# Design review: a minibinder for a Poribacteria methyltransferase domain protein

The starting design is a 76-residue minibinder that lays its second and third helices against the ribosomal RNA large subunit methyltransferase K/L-like methyltransferase domain-containing protein of a Poribacteria bacterium.

Target sequence: MIEKSNNQFALLTFAGLAKIAAEELNPSDKKKIQVHHLPNYDLSILSLSETDTSRLSFLKTVEDVFWLMGQLPLSKKVHLHQLPERIQKEQLLMGISLKNSLFHPTKPKQPSFNCFVKQDQDYPIYRRTIAQRMRSAVAQAFPKWKIRDPSSIEIWGFYIRRQLHLAFRLSDNRLRYHSKSPSHRPGALRPTIAASMVKIANLLPNDRIIDPMCGTGMILSEVIHQQSNSSNNLIGGDIDERAVTLAQKRLSQYYLHLQNWDARQLPVEPNSVDCIICNLPFGNRFSSTQENKNLYNQLITNWVTKLKKKGRMVLLTADTKSLEYALNQKRLRWEYRCKVKVLGTWASIYLIELTLDTTR

Starting binder: DDDDADIDFDALPGSRRVRAAARRLEDVLKADGDEWSLWQLRRVARVIRDPDRFAYALRLQYRANGLGEEFERAVA

A model of the two together, with the target as the first chain:
Amino acid sequence: MIEKSNNQFALLTFAGLAKIAAEELNPSDKKKIQVHHLPNYDLSILSLSETDTSRLSFLKTVEDVFWLMGQLPLSKKVHLHQLPERIQKEQLLMGISLKNSLFHPTKPKQPSFNCFVKQDQDYPIYRRTIAQRMRSAVAQAFPKWKIRDPSSIEIWGFYIRRQLHLAFRLSDNRLRYHSKSPSHRPGALRPTIAASMVKIANLLPNDRIIDPMCGTGMILSEVIHQQSNSSNNLIGGDIDERAVTLAQKRLSQYYLHLQNWDARQLPVEPNSVDCIICNLPFGNRFSSTQENKNLYNQLITNWVTKLKKKGRMVLLTADTKSLEYALNQKRLRWEYRCKVKVLGTWASIYLIELTLDTTR
Amino acid sequence: DDDDADIDFDALPGSRRVRAAARRLEDVLKADGDEWSLWQLRRVARVIRDPDRFAYALRLQYRANGLGEEFERAVA
Repeated sequence: MIEKSNNQFALLTFAGLAKIAAEELNPSDKKKIQVHHLPNYDLSILSLSETDTSRLSFLKTVEDVFWLMGQLPLSKKVHLHQLPERIQKEQLLMGISLKNSLFHPTKPKQPSFNCFVKQDQDYPIYRRTIAQRMRSAVAQAFPKWKIRDPSSIEIWGFYIRRQLHLAFRLSDNRLRYHSKSPSHRPGALRPTIAASMVKIANLLPNDRIIDPMCGTGMILSEVIHQQSNSSNNLIGGDIDERAVTLAQKRLSQYYLHLQNWDARQLPVEPNSVDCIICNLPFGNRFSSTQENKNLYNQLITNWVTKLKKKGRMVLLTADTKSLEYALNQKRLRWEYRCKVKVLGTWASIYLIELTLDTTR
Repeated sequence: DDDDADIDFDALPGSRRVRAAARRLEDVLKADGDEWSLWQLRRVARVIRDPDRFAYALRLQYRANGLGEEFERAVA
């Protein structure tokens, strides 16, 4: 029961994933959501029931979750004088209560906080000025709290269409990194993007699933997180033996088949795989597009022979032309599912479903 | 701004059952030596005067301490 409280929450995703995240939260509810586009991200504002609120900590496709404490029209710097009225003790205490109930509790010996701002476009009022005024408002409410980085309490401002949305961060790095000891390796596929690919695959119990170019096993890990599939149905491999070794360490508590192989010639029986999920190599900036075209054609040619008649593929690439060329050469139909920003580059997620029609 | 002031349970907003639940939570937190959660409870008790918001904040704190079912039974 969230009577008398603002029941609006915000989901921060990589740009392009807002719809997938909303479906993850409540697949049967087609509620209208407000999606705001930020550099590299989407921000989705949702009014949630208590039931949906309890699901927030289980989201796998979302980078951060916020509780919206309020908002402030902000077209002139003088409007920032209203921040102490919008960031009061009651809202800060409610935010702490929500965080501790829904996510990982913070129990610091001395409270610390910080404030951050993201914006949809450039404005005459600088982000730094807004963040400083927000810090001042928090300090007025709780003078004994210290400003630190990192901090136990984070208040975010989302400056969108001349409105400043005031948001209490409920989540932490565990939500976005999908581990108890969150860390990020440069260049690795982000867990929320991998989780989104797995969601698109719409896996069924007992599906036989392969990641043919698994790297250190991020997609495989996400299959396990989202499905209670037997790990005997989950197979992965990579041409880089060191990557396979790291994937074995990451997934050591599960019984799954990891192998050093050439993805162009998968060592599985024809017509035996339900789903291939793969982050394709994008090529380096000095490689020719022709090398990608050749590689993708070889991959698709082989992988199609391994898929069951109703099998499917979920593929991520920034080299959409090379992939579409390979798919067209095999007369495969595909569905463009979304475009997501990966390491500063737009990449696309494709769903390719084989048909039952034996005449094609 | 009296961070350590004792809670006046009779002056808390909400029903008799909600006020009793606040007293029970304080007893649990004292027994556990949980100074942060006690600080939080005391600030909520001073600051939130709306009966429904107070009851909701109290429910959240019970849940955060693994006592969610106890709260629901207490205020049913």

Binder residues Val47, Tyr56 and Leu60 cover a helical stretch of the target that includes Leu93, Met94 and Leu98. The binder's Trp36 rests on a target loop at Lys107, Pro108 and Pro111, while its Arg53 and Arg63 pair with target Glu90 and Glu50.

All structures and outcomes here are computed, and none is confirmed by experiment. Each design mutates the binder and is compared with the baseline, the best design up to that point.

## Glutamate in place of Arg59

With glutamate in place of Arg59, the binder is predicted to hold the target more loosely. The arginine only grazes target Glu50, and the glutamate finds no lasting partner. Bringing two negative charges near each other may be the cost.

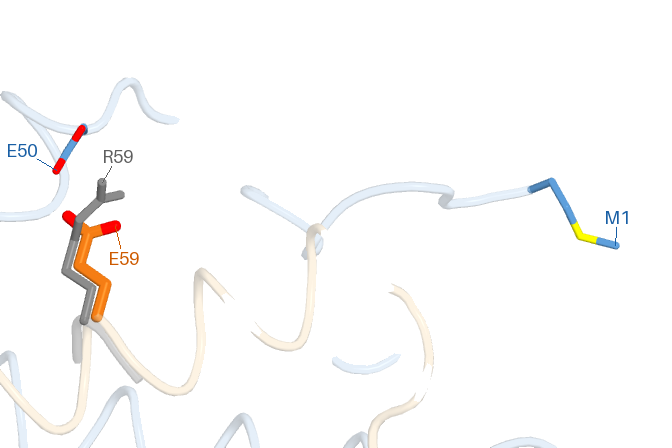
Glutamate (orange) in place of Arg59 (gray), with target Met1 and Glu50 (blue). Dashes in these pictures mark polar contacts in a single prediction; a bond that most other predictions lack is treated as absent in the text.

## Threonine in place of Val47

The mutant with threonine in place of Val47 has greatly diminished predicted binding. Valine sits against target Lys89, Glu90 and Leu93, whereas the mutant cannot be placed reliably. The two side chains are similar in shape, so the site probably objects to a buried hydroxyl.

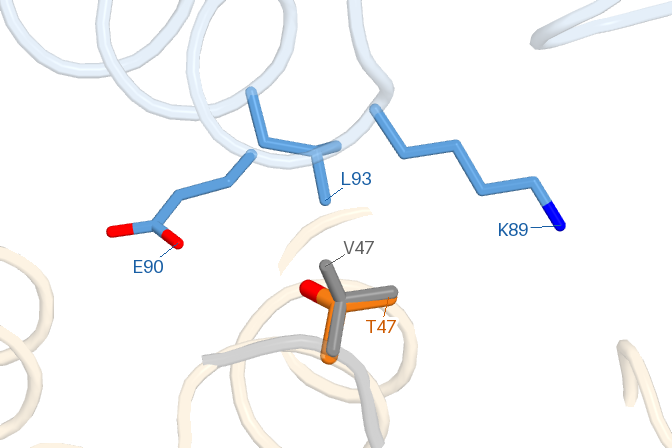
Threonine in place of Val47, overlaid on the baseline pose, with target Lys89, Glu90 and Leu93.

## Leucine in place of Ala57

In modelled binding, the variant with leucine in place of Ala57 is impaired. Alanine brushes target Met94 and Ser97. Leucine presses against Met94, but binder Tyr56 loses target Leu98, suggesting that the added bulk disturbs neighbouring packing.

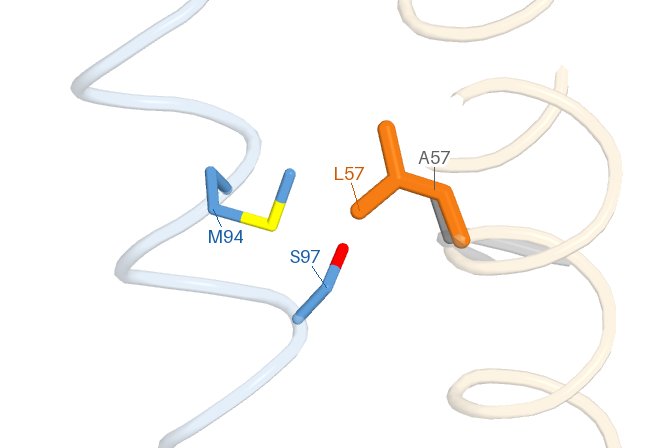
Leucine in place of Ala57, with target Met94 and Ser97.

## Arginine in place of Trp39, leucine in place of Gln40

Arginine in place of Trp39, together with leucine in place of Gln40, seems to help predicted binding, and this design becomes the baseline. Position 39 gives up target Leu93 and Phe142 for a glancing contact with Lys109. Position 40 trades hydrogen bonds to target Ser97 and Asn100 for nonpolar contact with Ile96.

Elsewhere, binder Ser37, Asp52 and Arg59 pick up target Lys107, Lys4 and Ile2 respectively, while binder Asp3 loses its salt bridge to target Lys144. Leucine against isoleucine is a plausible gain, but neither mutation can be credited alone.

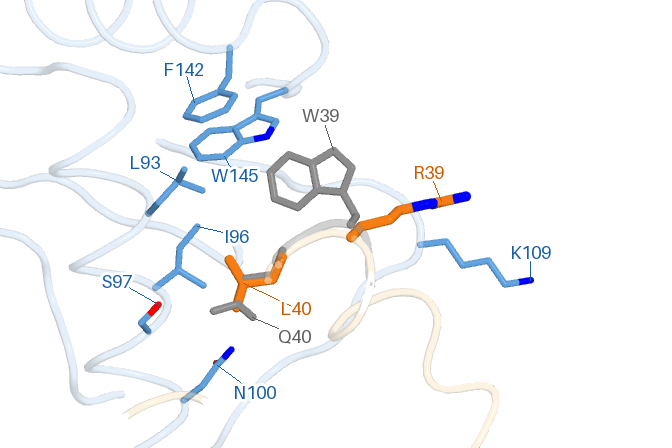
Arginine in place of Trp39 and leucine in place of Gln40, with target Leu93, Ile96, Ser97, Asn100, Lys109 and Phe142.

## Tryptophan in place of Leu40, valine in place of Tyr56

With tryptophan in place of Leu40 and valine in place of Tyr56, the design is expected to bind far more loosely. Leucine meets target Ile96, and tyrosine meets Ile2, Met94 and Leu98. Their replacements land on target Pro186 and Arg242 in a different pose. Crowding at one position or lost aromatic surface at the other could be responsible.

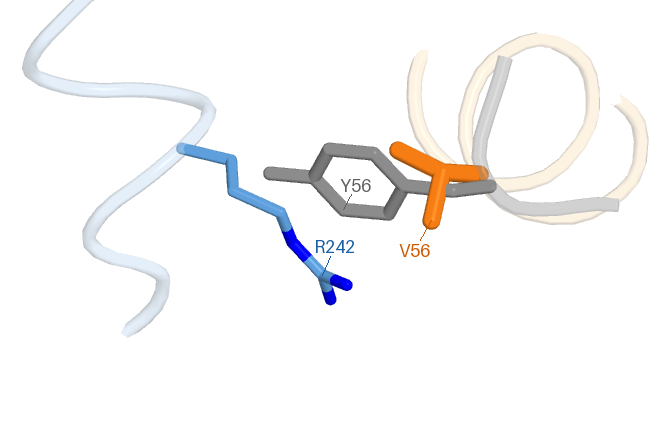
Valine in place of Tyr56, with target Arg242 and the baseline binder overlaid on the mutant's pose.

## Lysine in place of Leu60

Lysine in place of Leu60 sharply diminishes computed binding. Leucine nestles among target Ser97, Leu98 and Ser101, and the mutant has no dependable pose. This patch offers no acidic partner, so burying a positive charge is probably costly.

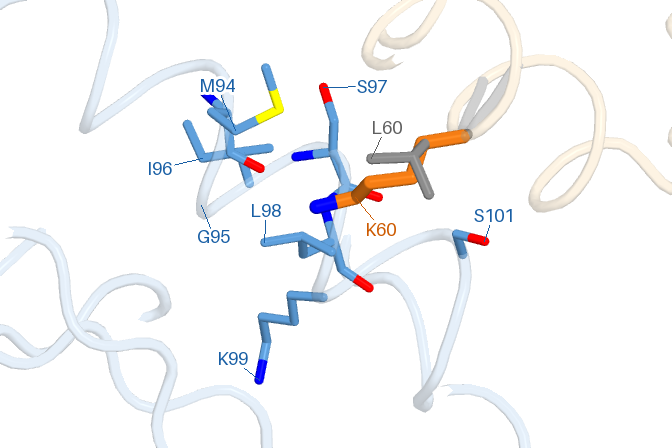
Lysine in place of Leu60, overlaid on the baseline pose, with target residues including Ser97, Leu98 and Ser101.

## Tyrosine in place of Ala64

Predicted binding is impaired with tyrosine in place of Ala64. Tyrosine keeps alanine's contact with target Asn100, reaches Pro105 and hydrogen-bonds to Lys107. However, binder Ser37 loses its own bond to that lysine, and binder Arg59 leaves target Ile2. The new contacts may displace more useful ones.

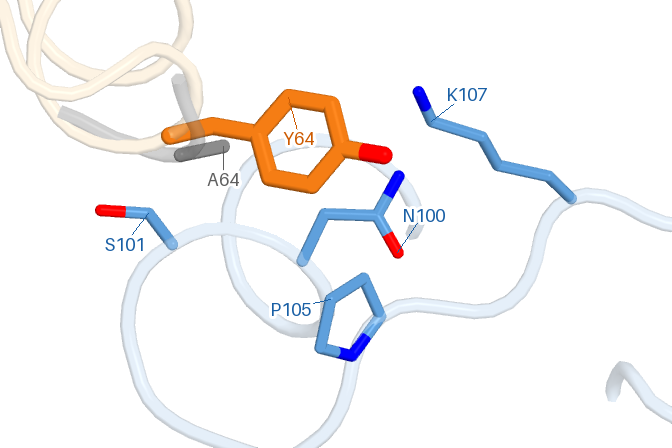
Tyrosine in place of Ala64, with target Asn100, Ser101, Pro105 and Lys107.

## Methionine in place of Asp52, isoleucine in place of Arg59

Methionine in place of Asp52, with isoleucine in place of Arg59, appears to hurt modelled binding badly. The original residues form salt bridges with target Lys4 and Glu50 respectively. Methionine lies against target Glu3 instead, and isoleucine has no stable contact. Losing both charge pairs is a likely cause, though their shares cannot be separated.

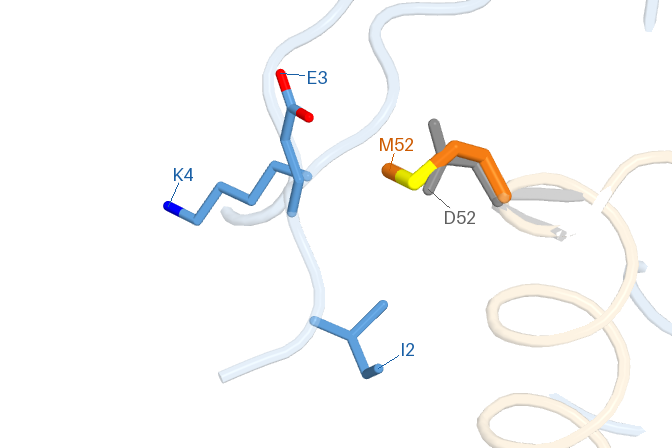
Methionine in place of Asp52, with target Ile2, Glu3 and Lys4.

## Threonine in place of Trp36, methionine in place of Arg59

With threonine in place of Trp36 and methionine in place of Arg59, the predicted hold is looser. Tryptophan spreads over target Lys107, Pro108 and Pro111 and bonds to the Thr106 backbone, whereas threonine only bonds to the Lys107 backbone. Methionine skims target Glu50 without arginine's salt bridge or its Ile2 contact. Either mutation could explain the decline.

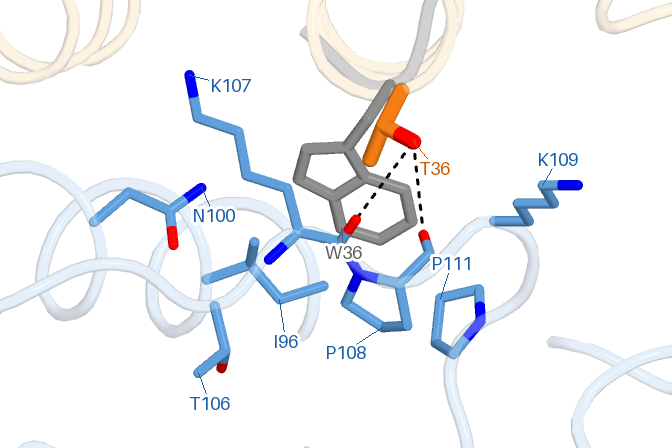
Threonine in place of Trp36, with target residues including Thr106, Lys107, Pro108 and Pro111.

## Aspartate in place of Leu60

The mutant with aspartate in place of Leu60 shows severely diminished computed binding. No trustworthy pose replaces leucine's fit against target Ser97, Leu98 and Ser101. Taken with the lysine result, this suggests that the patch rejects charge of either sign.

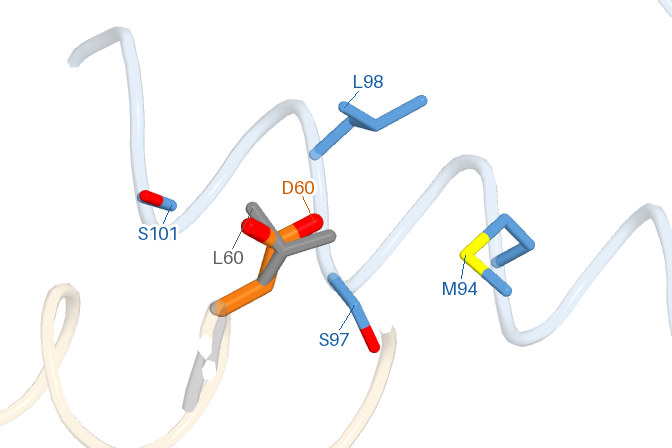
Aspartate in place of Leu60, overlaid on the baseline pose, with target Met94, Ser97, Leu98 and Ser101.

## Glutamate in place of Leu40, glycine in place of Ala55

In predicted binding, the variant with glutamate in place of Leu40 and glycine in place of Ala55 is heavily impaired. Leucine's packing against target Ile96 dwindles to faint contact with Leu93 and Ile96, and glycine loses alanine's contact with target Ile2. A charge facing nonpolar surface and a more flexible helix may both contribute.

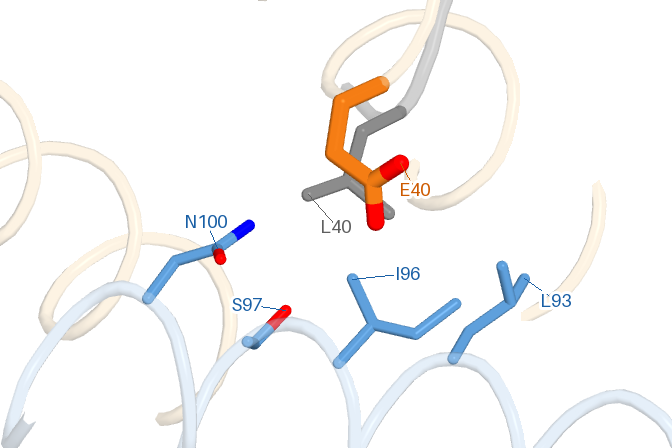
Glutamate in place of Leu40, with target Leu93, Ile96, Ser97 and Asn100.

## Phenylalanine in place of Leu60

Phenylalanine in place of Leu60 is predicted to hurt binding greatly. The ring keeps target Leu98 and Ser101, drops Ser97 and reaches Thr53 and Leu102. Meanwhile binder Trp36 loses target Pro111, and binder Tyr56 and Arg59 lose target Ile2. Nonpolar character seems insufficient here without leucine's size and shape.

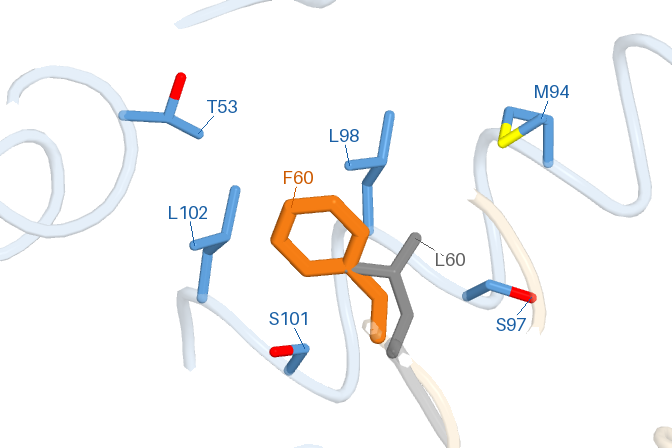
Phenylalanine in place of Leu60, with target Thr53, Ser97, Leu98, Ser101 and Leu102.

## Leucine in place of Ala64

With leucine in place of Ala64, the binder is modelled as binding much more loosely. Like tyrosine, leucine extends beyond target Asn100 to Pro105 and Lys107, while contacts with target Pro111 and Ile2 are lost elsewhere. Both results suggest that this position has little room to spare.

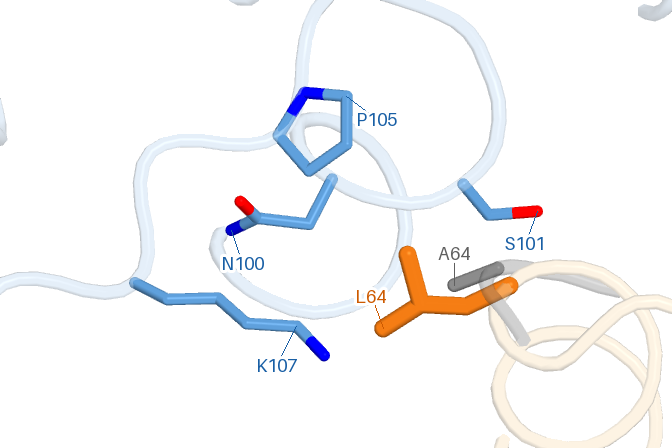
Leucine in place of Ala64, with target Asn100, Ser101, Pro105 and Lys107.

## Glutamine in place of Arg53, leucine in place of Ala57

In the mutant with glutamine in place of Arg53 and leucine in place of Ala57, predicted binding is roughly preserved, and the baseline stays. Position 53 exchanges its salt bridge to target Glu90 for contact with Met94, which position 57 touches before and after. Glutamine may make room for the previously unfavorable leucine, but the baseline has also changed since that design.

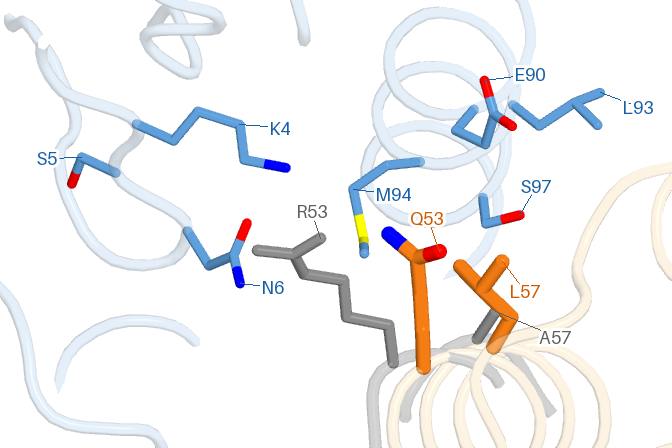
Glutamine in place of Arg53 and leucine in place of Ala57, with target residues including Glu90 and Met94.

## Aspartate in place of Ser37

Computed binding is strongly impaired with aspartate in place of Ser37. A hydrogen bond to target Lys107 becomes a salt bridge, but the adjacent binder Trp36 loses target Pro108 and Pro111. That loss is at most a partial explanation, because the preceding design tolerates it.

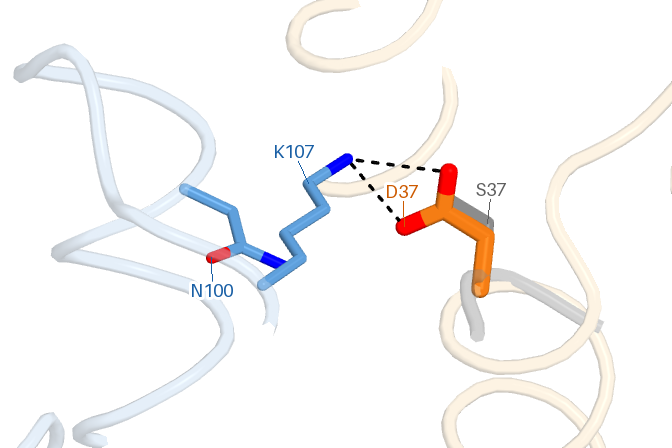
Aspartate in place of Ser37, with target Asn100 and Lys107.

## Glutamine in place of Arg43

Glutamine in place of Arg43 seems to help predicted binding and joins the baseline. Both side chains lie against target Leu93, and some packing against target Ile2 and Lys4 is lost, so the contacts do not explain the gain. Removing a positive charge may suit this lysine-rich surface, since the starting design places Arg43 near target Lys89.

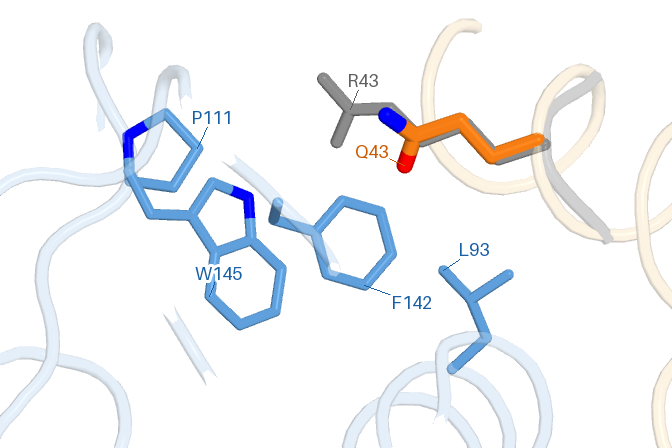
Glutamine in place of Arg43, with target Leu93, Pro111, Phe142 and Trp145.

## Threonine in place of Val44

With threonine in place of Val44, the binder is expected to hold the target more tightly, and the mutation is kept. Valine lightly touches target Leu93 and Ser97, and threonine only Leu93. Binder Tyr56 gains target Ser5 and binder Ala64 gains target Ser101, so the benefit may come indirectly from how the helices settle.

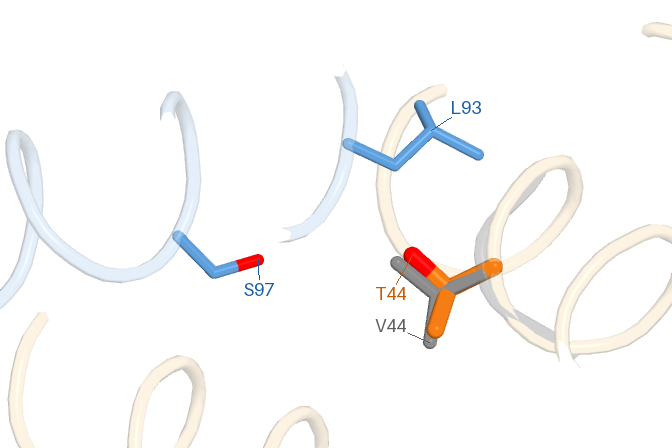
Threonine in place of Val44, with target Leu93 and Ser97.

## The resulting design and the target's preferences

The best design overall carries Arg39, Leu40, Gln43 and Thr44. It is predicted to bind far better than the starting design, with a confidently modelled interface.

Final binder: DDDDADIDFDALPGSRRVRAAARRLEDVLKADGDEWSLRLLRQTARVIRDPDRFAYALRLQYRANGLGEEFERAVA

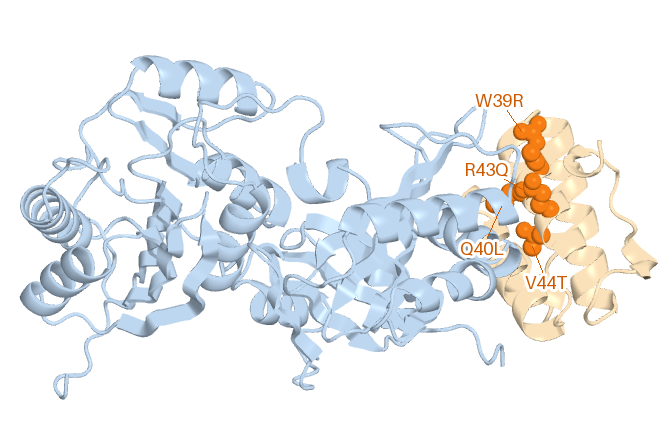
The final complex, with the target in pale blue, the binder in pale orange and the mutated side chains as orange spheres.

The predictions favor a closely fitted nonpolar core along the target's helical face. The clearest preferences are binder Val47 against target Lys89, Glu90 and Leu93, and binder Leu60 against target Ser97, Leu98 and Ser101. Paired mutations give less direct support for leucine at 40 against target Ile96, and for aromatics at 36 and 56 against the target's proline-bearing loop and Met94.

Around that core, they favor small binder residues at 37 and 64 and neutral polar ones at 43 and 44. Arginine at 59 is worth keeping, as every design that replaces it fares worse. They disfavor a hydroxyl at 47, a charge or aromatic ring at 60, an acid at 37 or 59, and bulk at 64, even where the new side chain adds contacts of its own.